# Fitting a minibinder to a phosphatase surface

How does a binder cover exposed aromatic rings while accommodating the charged groups beside them? Rings favour nonpolar company, whereas carboxylates are costly to take out of water without a polar partner. This site on the low molecular weight phosphotyrosine protein phosphatase from Pectinidae presents both, spread over loops and helices.

Target sequence: MDDKSDQCGVLFVCMGNTCRSTMAEGILRHLLKERDLTEKYHVDSAAVMHWQVGNPIDKRTLAVLKENNIDPFHHVARQITRNDFYRFNYILGMDDFNVSDLLSMKPADSKAYIGLLGSFDPSAEDPVIHDPFCSSKTIFQSVYTRCYAACSGFLNRNTPRTTV

Starting minibinder, 78 residues: MARIKLYIDGLEEPVEIETTNDPEDVYRKALEVARKHGEVVEGVLKANPDAVYVYFYFKNGFFAAVYAEYKNGRLVAQ

Backbone model:
């Protein structure tokens, strides 16, 4: 049993680990600090593909996070590993391609939840958070809004409500 | 024919490419253009009823990508 047992592990996954998953990671880290929950979670992000391994967070993602007063954080793109399916309780993809790949990679004995981040936003008609890489800068702000709502919804659902 | 955009590391503007709505045609035509910009060592095509992703990885560590969504059966660049 992994002895991070008093923490909930959350791993955000997109294709390249520079745009969407790092956006979500930054947002969740921020929300955890606001809610005084940093000791109850460990958060990371990873890629399905190796293409961006070693690269920093996309400048457009950093710009949007800064514009929304979210503190910068250090992250270097990395590919998801088999061990991640045991280290994290939630492994959340951005789109259906991500989730399909994650389900195919998940070991049979892993208990990790695999699903769409956007499914935690109860107001979203489409839970898919589309890849902004080939899109305009305006789309990055939309991704931020989607990730923020979904991360907030995730915490509302997953945070112990008994508060004792 | 659809008009899609291939984004390439190091270019400020994407390269516009005309393709059919067939994901395989998107891949082939995007690869042809990508090869003019570097040695492609890996290519990936992912497609479903909603969208097409094409990614190329270059020997120098750069990449190129297409993302396009289907709207009314036609691919539309994002």
């Amino acid at each position: 049993m992994d002895d991070k047992s008093d923490q909930c592990g959350v791993l955000f996954v997109c294709m390249g680990n520079t745009c969407r998953s790092t956006m979500a990671e930054g947002i969740l880290r921020h929300l955890l600090k606001e809610r005084d929950l940093t000791e109850k979670y460990h958060v990371d992000s990873a890629a399905v593909m190796h293409w961006q391994v070693g690269n920093p967070i996309d400048k457009r993602t950093l710009a949007v996070l800064k514009e929304n007063n979210i503190d910068p954080f250090h992250h270097v793109a990395r590919q998801i590993t088999r061990n991640d399916f045991y280290r994290f309780n939630y492994i959340l993809g951005m789109d259906d391609f991500n989730v399909s790949d994650l389900l195919s990679m998940k070991p049979a004995d892993s208990k990790a939840y695999i699903g769409l981040l956007g499914s935690f936003d109860p107001s979203a008609e489409d839970p898919v958070i589309h890849d902004p890489f080939c899109s305009s800068k305006t789309i990055f702000q939309s991704v931020y809004t989607r990730c923020y709502a979904a991360c907030s919804g995730f915490l509302n659902r997953n945070t112990p409500r008994t508060t004792v | 024919m659809a008009r899609i955009k291939l984004y390439i590391d190091g270019l400020e503007e994407p390269v516009e490419i005309e393709t059919t709505n067939d994901p395989e045609d998107v891949y082939r035509k995007a690869l042809e253009v990508a090869r003019k910009h570097g040695e492609v060592v890996e290519g990936v095509l992912k497609a479903n009823p909603d969208a097409v992703y094409v990614y190329f990885y270059f020997k120098n560590g750069f990449f190129a990508a297409v993302y396009a969504e289907y709207k009314n059966g036609r691919l539309v660049a994002q």

Every structure and outcome here is a computational prediction, and none comes from an assay. Each mutant carries replacements in the binder and is compared with its parent, the best design so far, called the incumbent.

## Along the binder's strands

Problem: If you try Y57L/F63Y/A65V, what outcome for binding do you anticipate?

Solution: Essentially no predicted change, so the starting design stays the incumbent. The replacements lie in strands 4 and 5, but neither design can be placed reliably on the target, leaving no contacts to interpret.

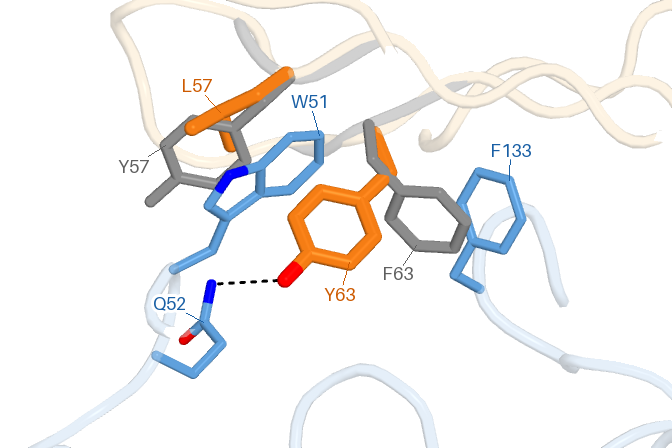
F63Y and Y57L near target W51, Q52 and F133, with the old binder laid onto the new pose, old side chains gray, new ones orange and target residues blue. In every panel, a dashed line is a polar contact in that particular model; a bond that most other predictions lack is treated as absent in the text.

Problem: Would Y53R/Y55V/Y67L bind better or worse than the incumbent?

Solution: Worse, by prediction. Three tyrosines leave strands 4 and 5. Losing their broad rings may cost packing surface, though without a dependable pose that is a guess.

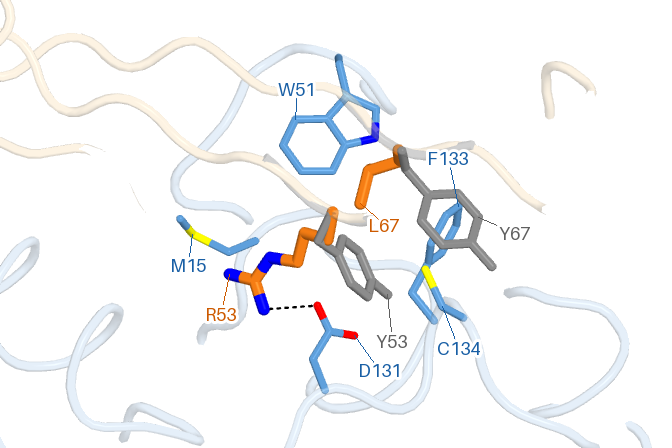
Y53R and Y67L near target M15, W51, D131 and F133, with the old binder laid onto the new pose.

Problem: Does K46Y/Q78N favour or disfavour binding?

Solution: It disfavours predicted binding. Strand 3 trades a positive charge for a ring, and the terminal amide side chain shortens. The binder's placement remains uncertain, so contacts offer no explanation.

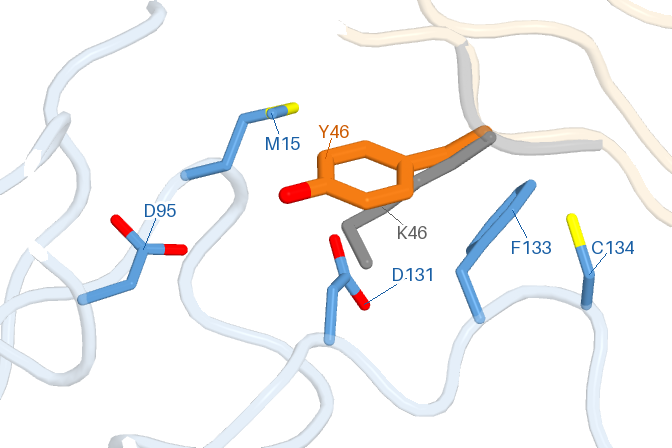
K46Y with target M15, D95, D131 and F133, with the old binder laid onto the new pose.

Problem: Would Y7V/Y55Q/Q78T be a step backward?

Solution: Yes, modelled binding worsens. Strands 1 and 4 each lose a ring, and the last residue becomes threonine. Neither design docks convincingly, and no single replacement can be blamed.

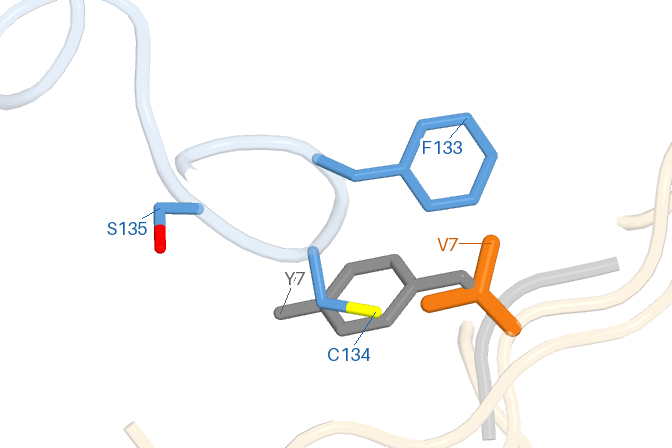
Y7V near target F133, C134 and S135.

Problem: What does Y57N do to affinity?

Solution: Nothing meaningful; predicted affinity holds steady. A small amide serves about as well as the ring on strand 4, although this says little while neither design has a settled pose.

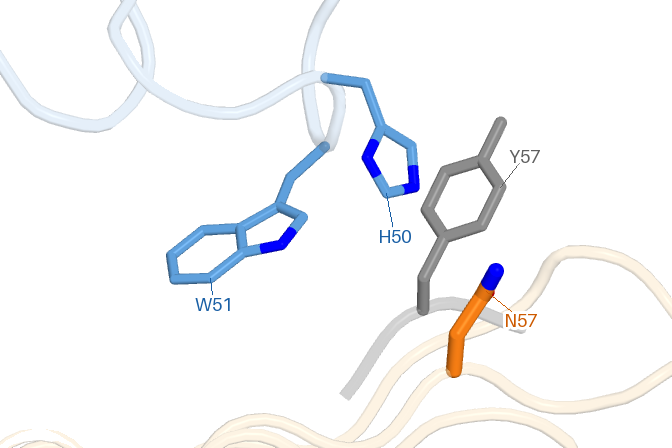
Y57N near target H50 and W51.

Problem: Does E42F represent an improvement in binding?

Solution: No, a predicted regression, and the starting design remains the incumbent. This strand 3 position seems to prefer glutamate to a hydrophobic ring, but there are no trustworthy contacts to show why.

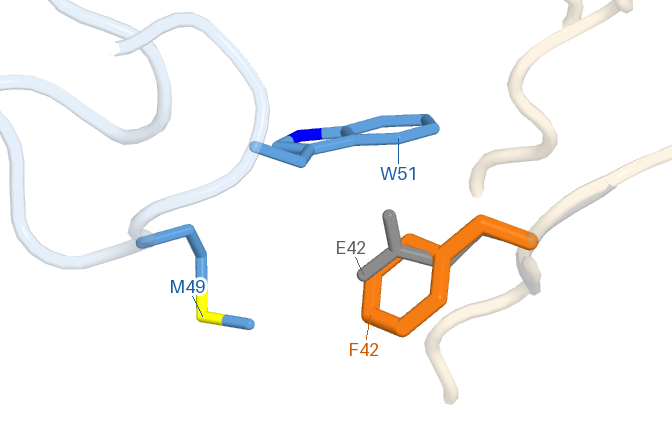
E42F near target M49 and W51, with the old binder laid onto the new pose.

Problem: What outcome do you anticipate from Y7A/F63M?

Solution: A large predicted improvement, and this mutant becomes the incumbent. The binder now adopts a well-defined pose. A7 on strand 1 rests against target C134, while M63 on strand 5 meets target W51, Q52 and F133.

The two original rings may have obstructed a close approach. Alanine takes little room, and methionine can bend to fit among aromatic neighbours. Because they change together, neither earns the credit alone.

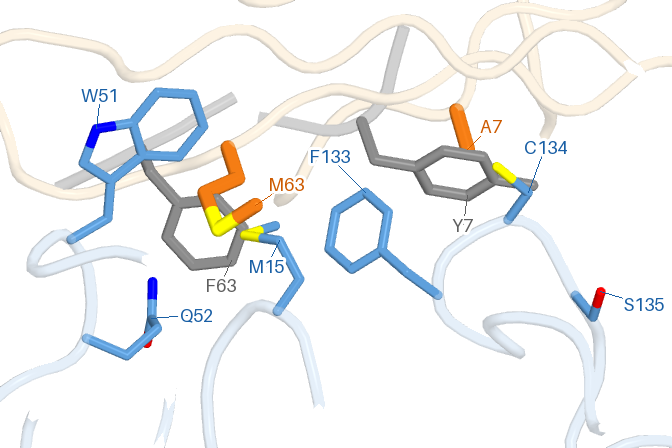
F63M and Y7A near target M15, W51, Q52, F133 and C134.

Problem: Would V44Y/V66E bind better or worse than the incumbent?

Solution: Far worse in the prediction, and the defined pose disappears. In the incumbent, V44 on strand 3 lies against target W51, and V66 on strand 5 grazes target C134. Tyrosine may crowd the tryptophan, or glutamate may put a charge where the strand needs a nonpolar group.

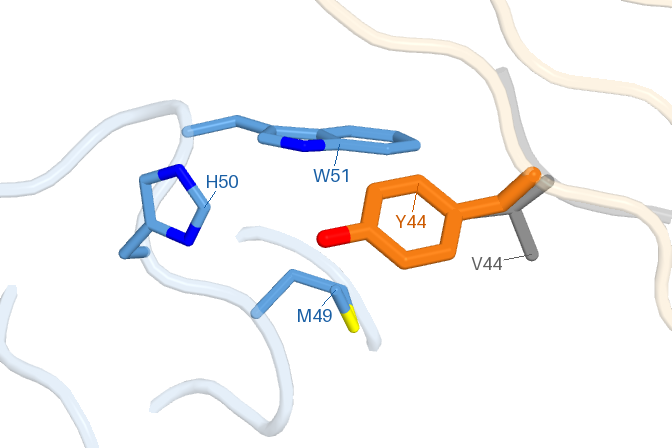
V44Y near target M49, H50 and W51.

Problem: Does K46Y/M63V favour or disfavour binding?

Solution: It strongly disfavours modelled binding, and the mutant has no reliable placement. The incumbent's K46 lies along target F97 and forms a salt bridge with target D101, a charge pairing that tyrosine cannot supply. Short, branched valine probably also lacks M63's reach toward target W51, Q52 and F133. Either loss could contribute.

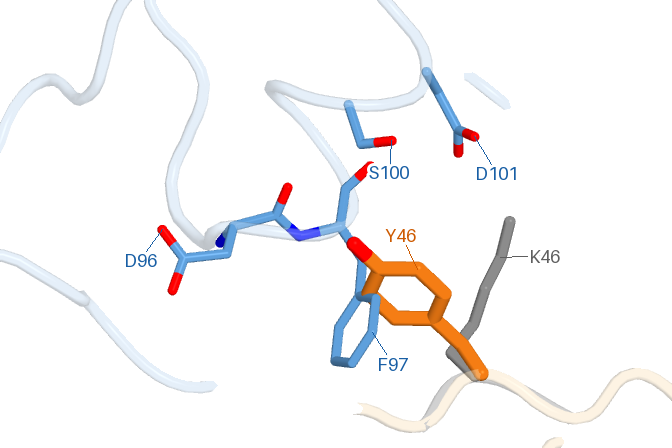
K46Y near target D96, F97 and D101, with the mutant laid onto the earlier design's pose.

## Beside the target's H130 to C134 loop

Problem: Would Y67Q be a step backward?

Solution: No, a predicted step forward, and Q67 is carried on. On strand 5, Y67 touches target H130 and hydrogen-bonds to it. Glutamine instead bonds to the backbone of target D131 and packs against target D131 and C134. Elsewhere, binder Q78 takes up packing and a hydrogen bond with target H130, and binder A51 reaches target F97.

The flexible amide plausibly suits the loop's exposed backbone, while removing the ring may let neighbouring residues settle closer.

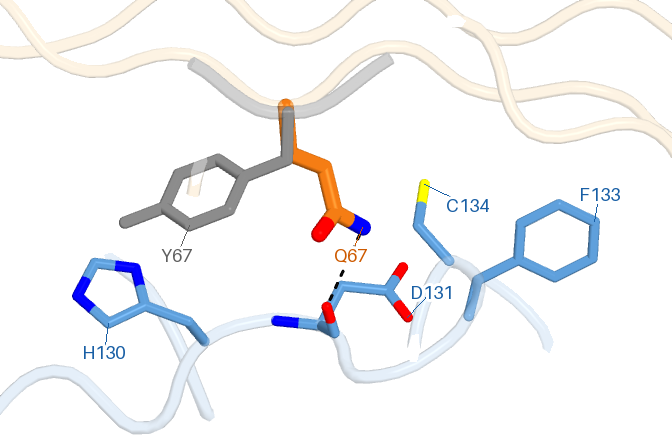
Y67Q near target H130, D131, F133 and C134.

Problem: What does Y57L/A65M do to affinity?

Solution: It raises predicted affinity, making a new incumbent. L57 keeps tyrosine's packing against target W51 but gives up the hydrogen bond to that residue's backbone. On strand 5, A65 touches target F133, whereas the longer M65 reaches target D131. Binder A7 loses a contact with target F133, and binder Q78 its hydrogen bond to target H130.

A better nonpolar fit may outweigh the lost bonds, though the two replacements are not tested separately.

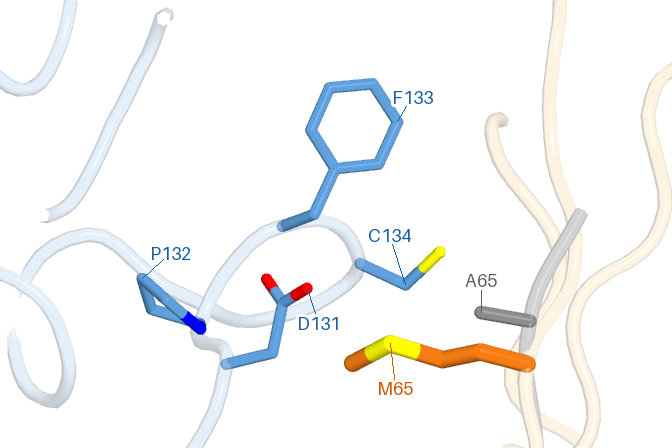
A65M near target D131, P132, F133 and C134.

## Facing target F97 and F133

Problem: Does I8Y/D9L/K46G represent an improvement?

Solution: No, a large predicted regression. Position 8 on strand 1 still only brushes target C134, and loop position 9 still meets target F133. Glycine, however, loses K46's salt bridge to target D101 and nearly all its contact with target F97. Binder Y55 gains contact with target D131.

Losing lysine is the most visible cost, but the other two replacements could also disturb the binder's own fold.

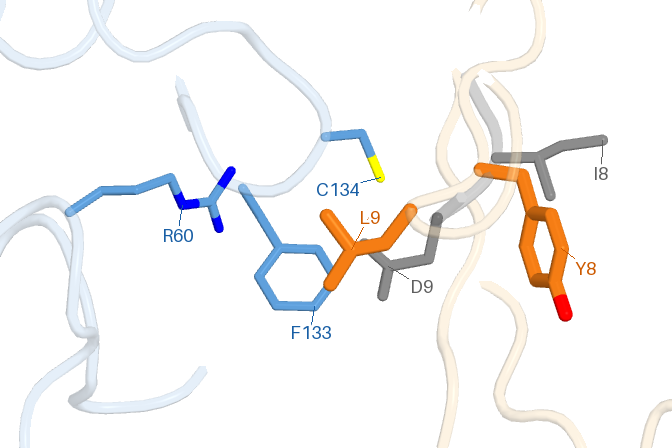
D9L and I8Y with target R60, F133 and C134.

Problem: If you try D50K/A51M/Y53V, what do you anticipate?

Solution: An improvement in computed binding, and all three replacements join the incumbent. On strand 4, M51 keeps alanine's contact with target F97 and extends to target H130. V53 also stays against target F97, giving up tyrosine's contact with target D95 and hydrogen bond to target H130. Loop position 50 has no lasting target contact before or after.

Elsewhere, binder A7 regains target F133, and packing against target D131 passes from binder Q67 to Y55. Methionine may fill space that the smaller valine frees, and lysine may suit the acidic surroundings at a distance, but neither idea is tested alone.

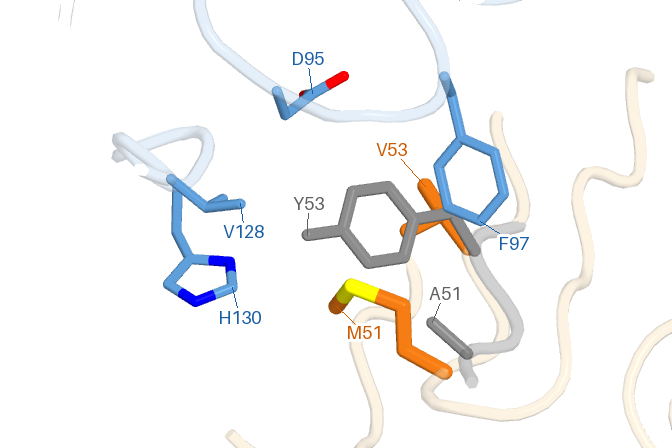
Y53V and A51M near target D95, F97, V128 and H130.

Problem: Would I8V/D9P/G43Q bind better or worse than the incumbent?

Solution: It is expected to bind worse. V8 loses isoleucine's faint contacts with target F133 and C134, and binder positions 7 and 9 both lose their packing against target F133. Position 43 on strand 3 only skims target W51 either way. Proline's constrained backbone may reshape the loop, although its effect is not isolated.

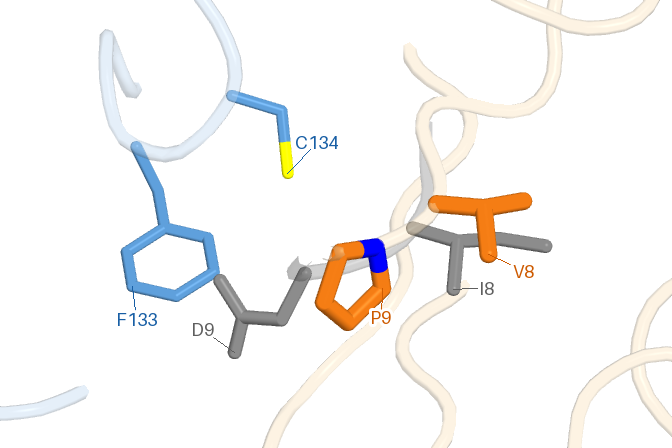
D9P and I8V near target F133 and C134.

Problem: Does D9E/K36E favour or disfavour binding?

Solution: It is predicted to do neither, so the incumbent stands. E9 meets target F133 as aspartate does, suggesting room for a slightly longer acid. Position 36 on helix 1 makes no persistent target contact with either charge.

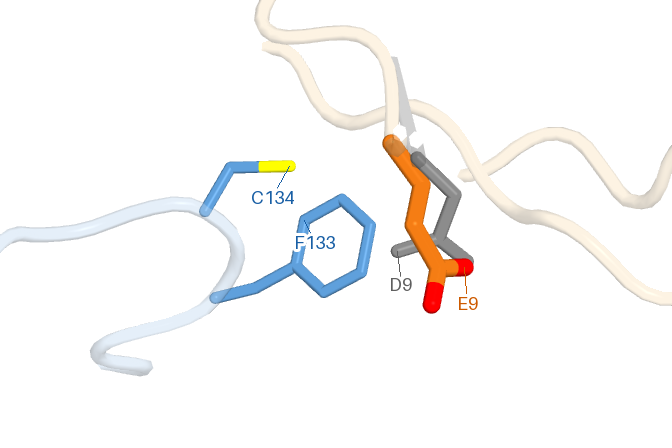
D9E near target F133 and C134.

Problem: Would M63A be a step backward?

Solution: Yes, predicted binding worsens, and methionine stays. M63 spans target M15, W51, Q52 and F133, of which alanine reaches only F133. This single replacement supports the inference that a long, adaptable side chain is useful for filling the space between these target loops.

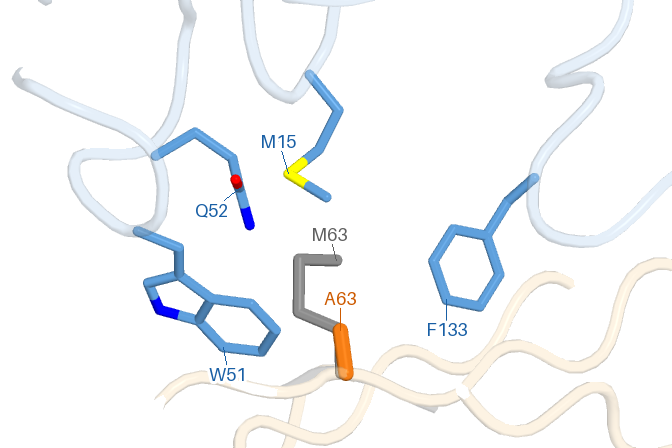
M63A near target M15, W51, Q52 and F133.

## The interface as a whole

The best design carries Y7A/D50K/A51M/Y53V/Y57L/F63M/A65M/Y67Q. Its predicted binding is far better than the starting design's, and its interface is modelled with confidence.

Final sequence: MARIKLAIDGLEEPVEIETTNDPEDVYRKALEVARKHGEVVEGVLKANPKMVVVYFLFKNGFMAMVQAEYKNGRLVAQ

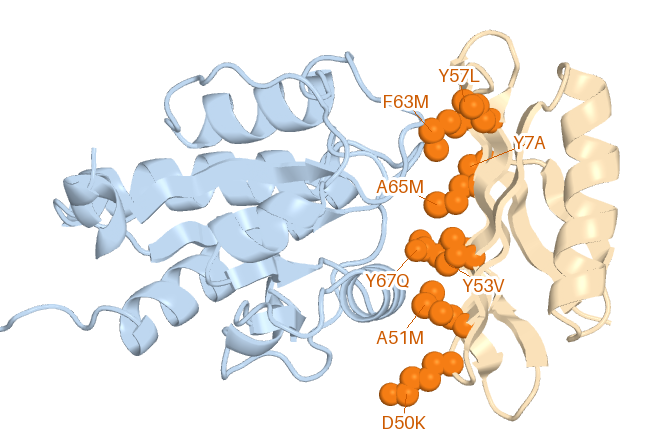
The whole final complex, with the target pale blue, the binder pale orange and side chains that differ from the start as orange spheres.

The predictions favour a sheet that meets the target's rings largely with aliphatic side chains. Around target W51, these are binder V44, L57 and M63, supported by a hydrogen bond from E42. M63 also reaches target F133, alongside binder M65, the small A7 and D9, where glutamate appears acceptable too. Against target F97, the favoured design places M51, V53, N48 and K46, whose positive tip pairs with target D101.

For target D131, the predictions favour polar partners: binder Q67 bonds to its backbone, and Y55 supplies another hydrogen bond while packing against target M15 and W51. Binder E69 sits near the like-charged target D126, a possible repulsion that remains untested.

Single replacements argue against alanine at binder position 63 and, in the starting design, phenylalanine at 42. With less certainty, since other replacements accompany them, the predictions also discourage removing K46 or placing a bulky ring at 7 or 44, proline at 9 or an acid at 66.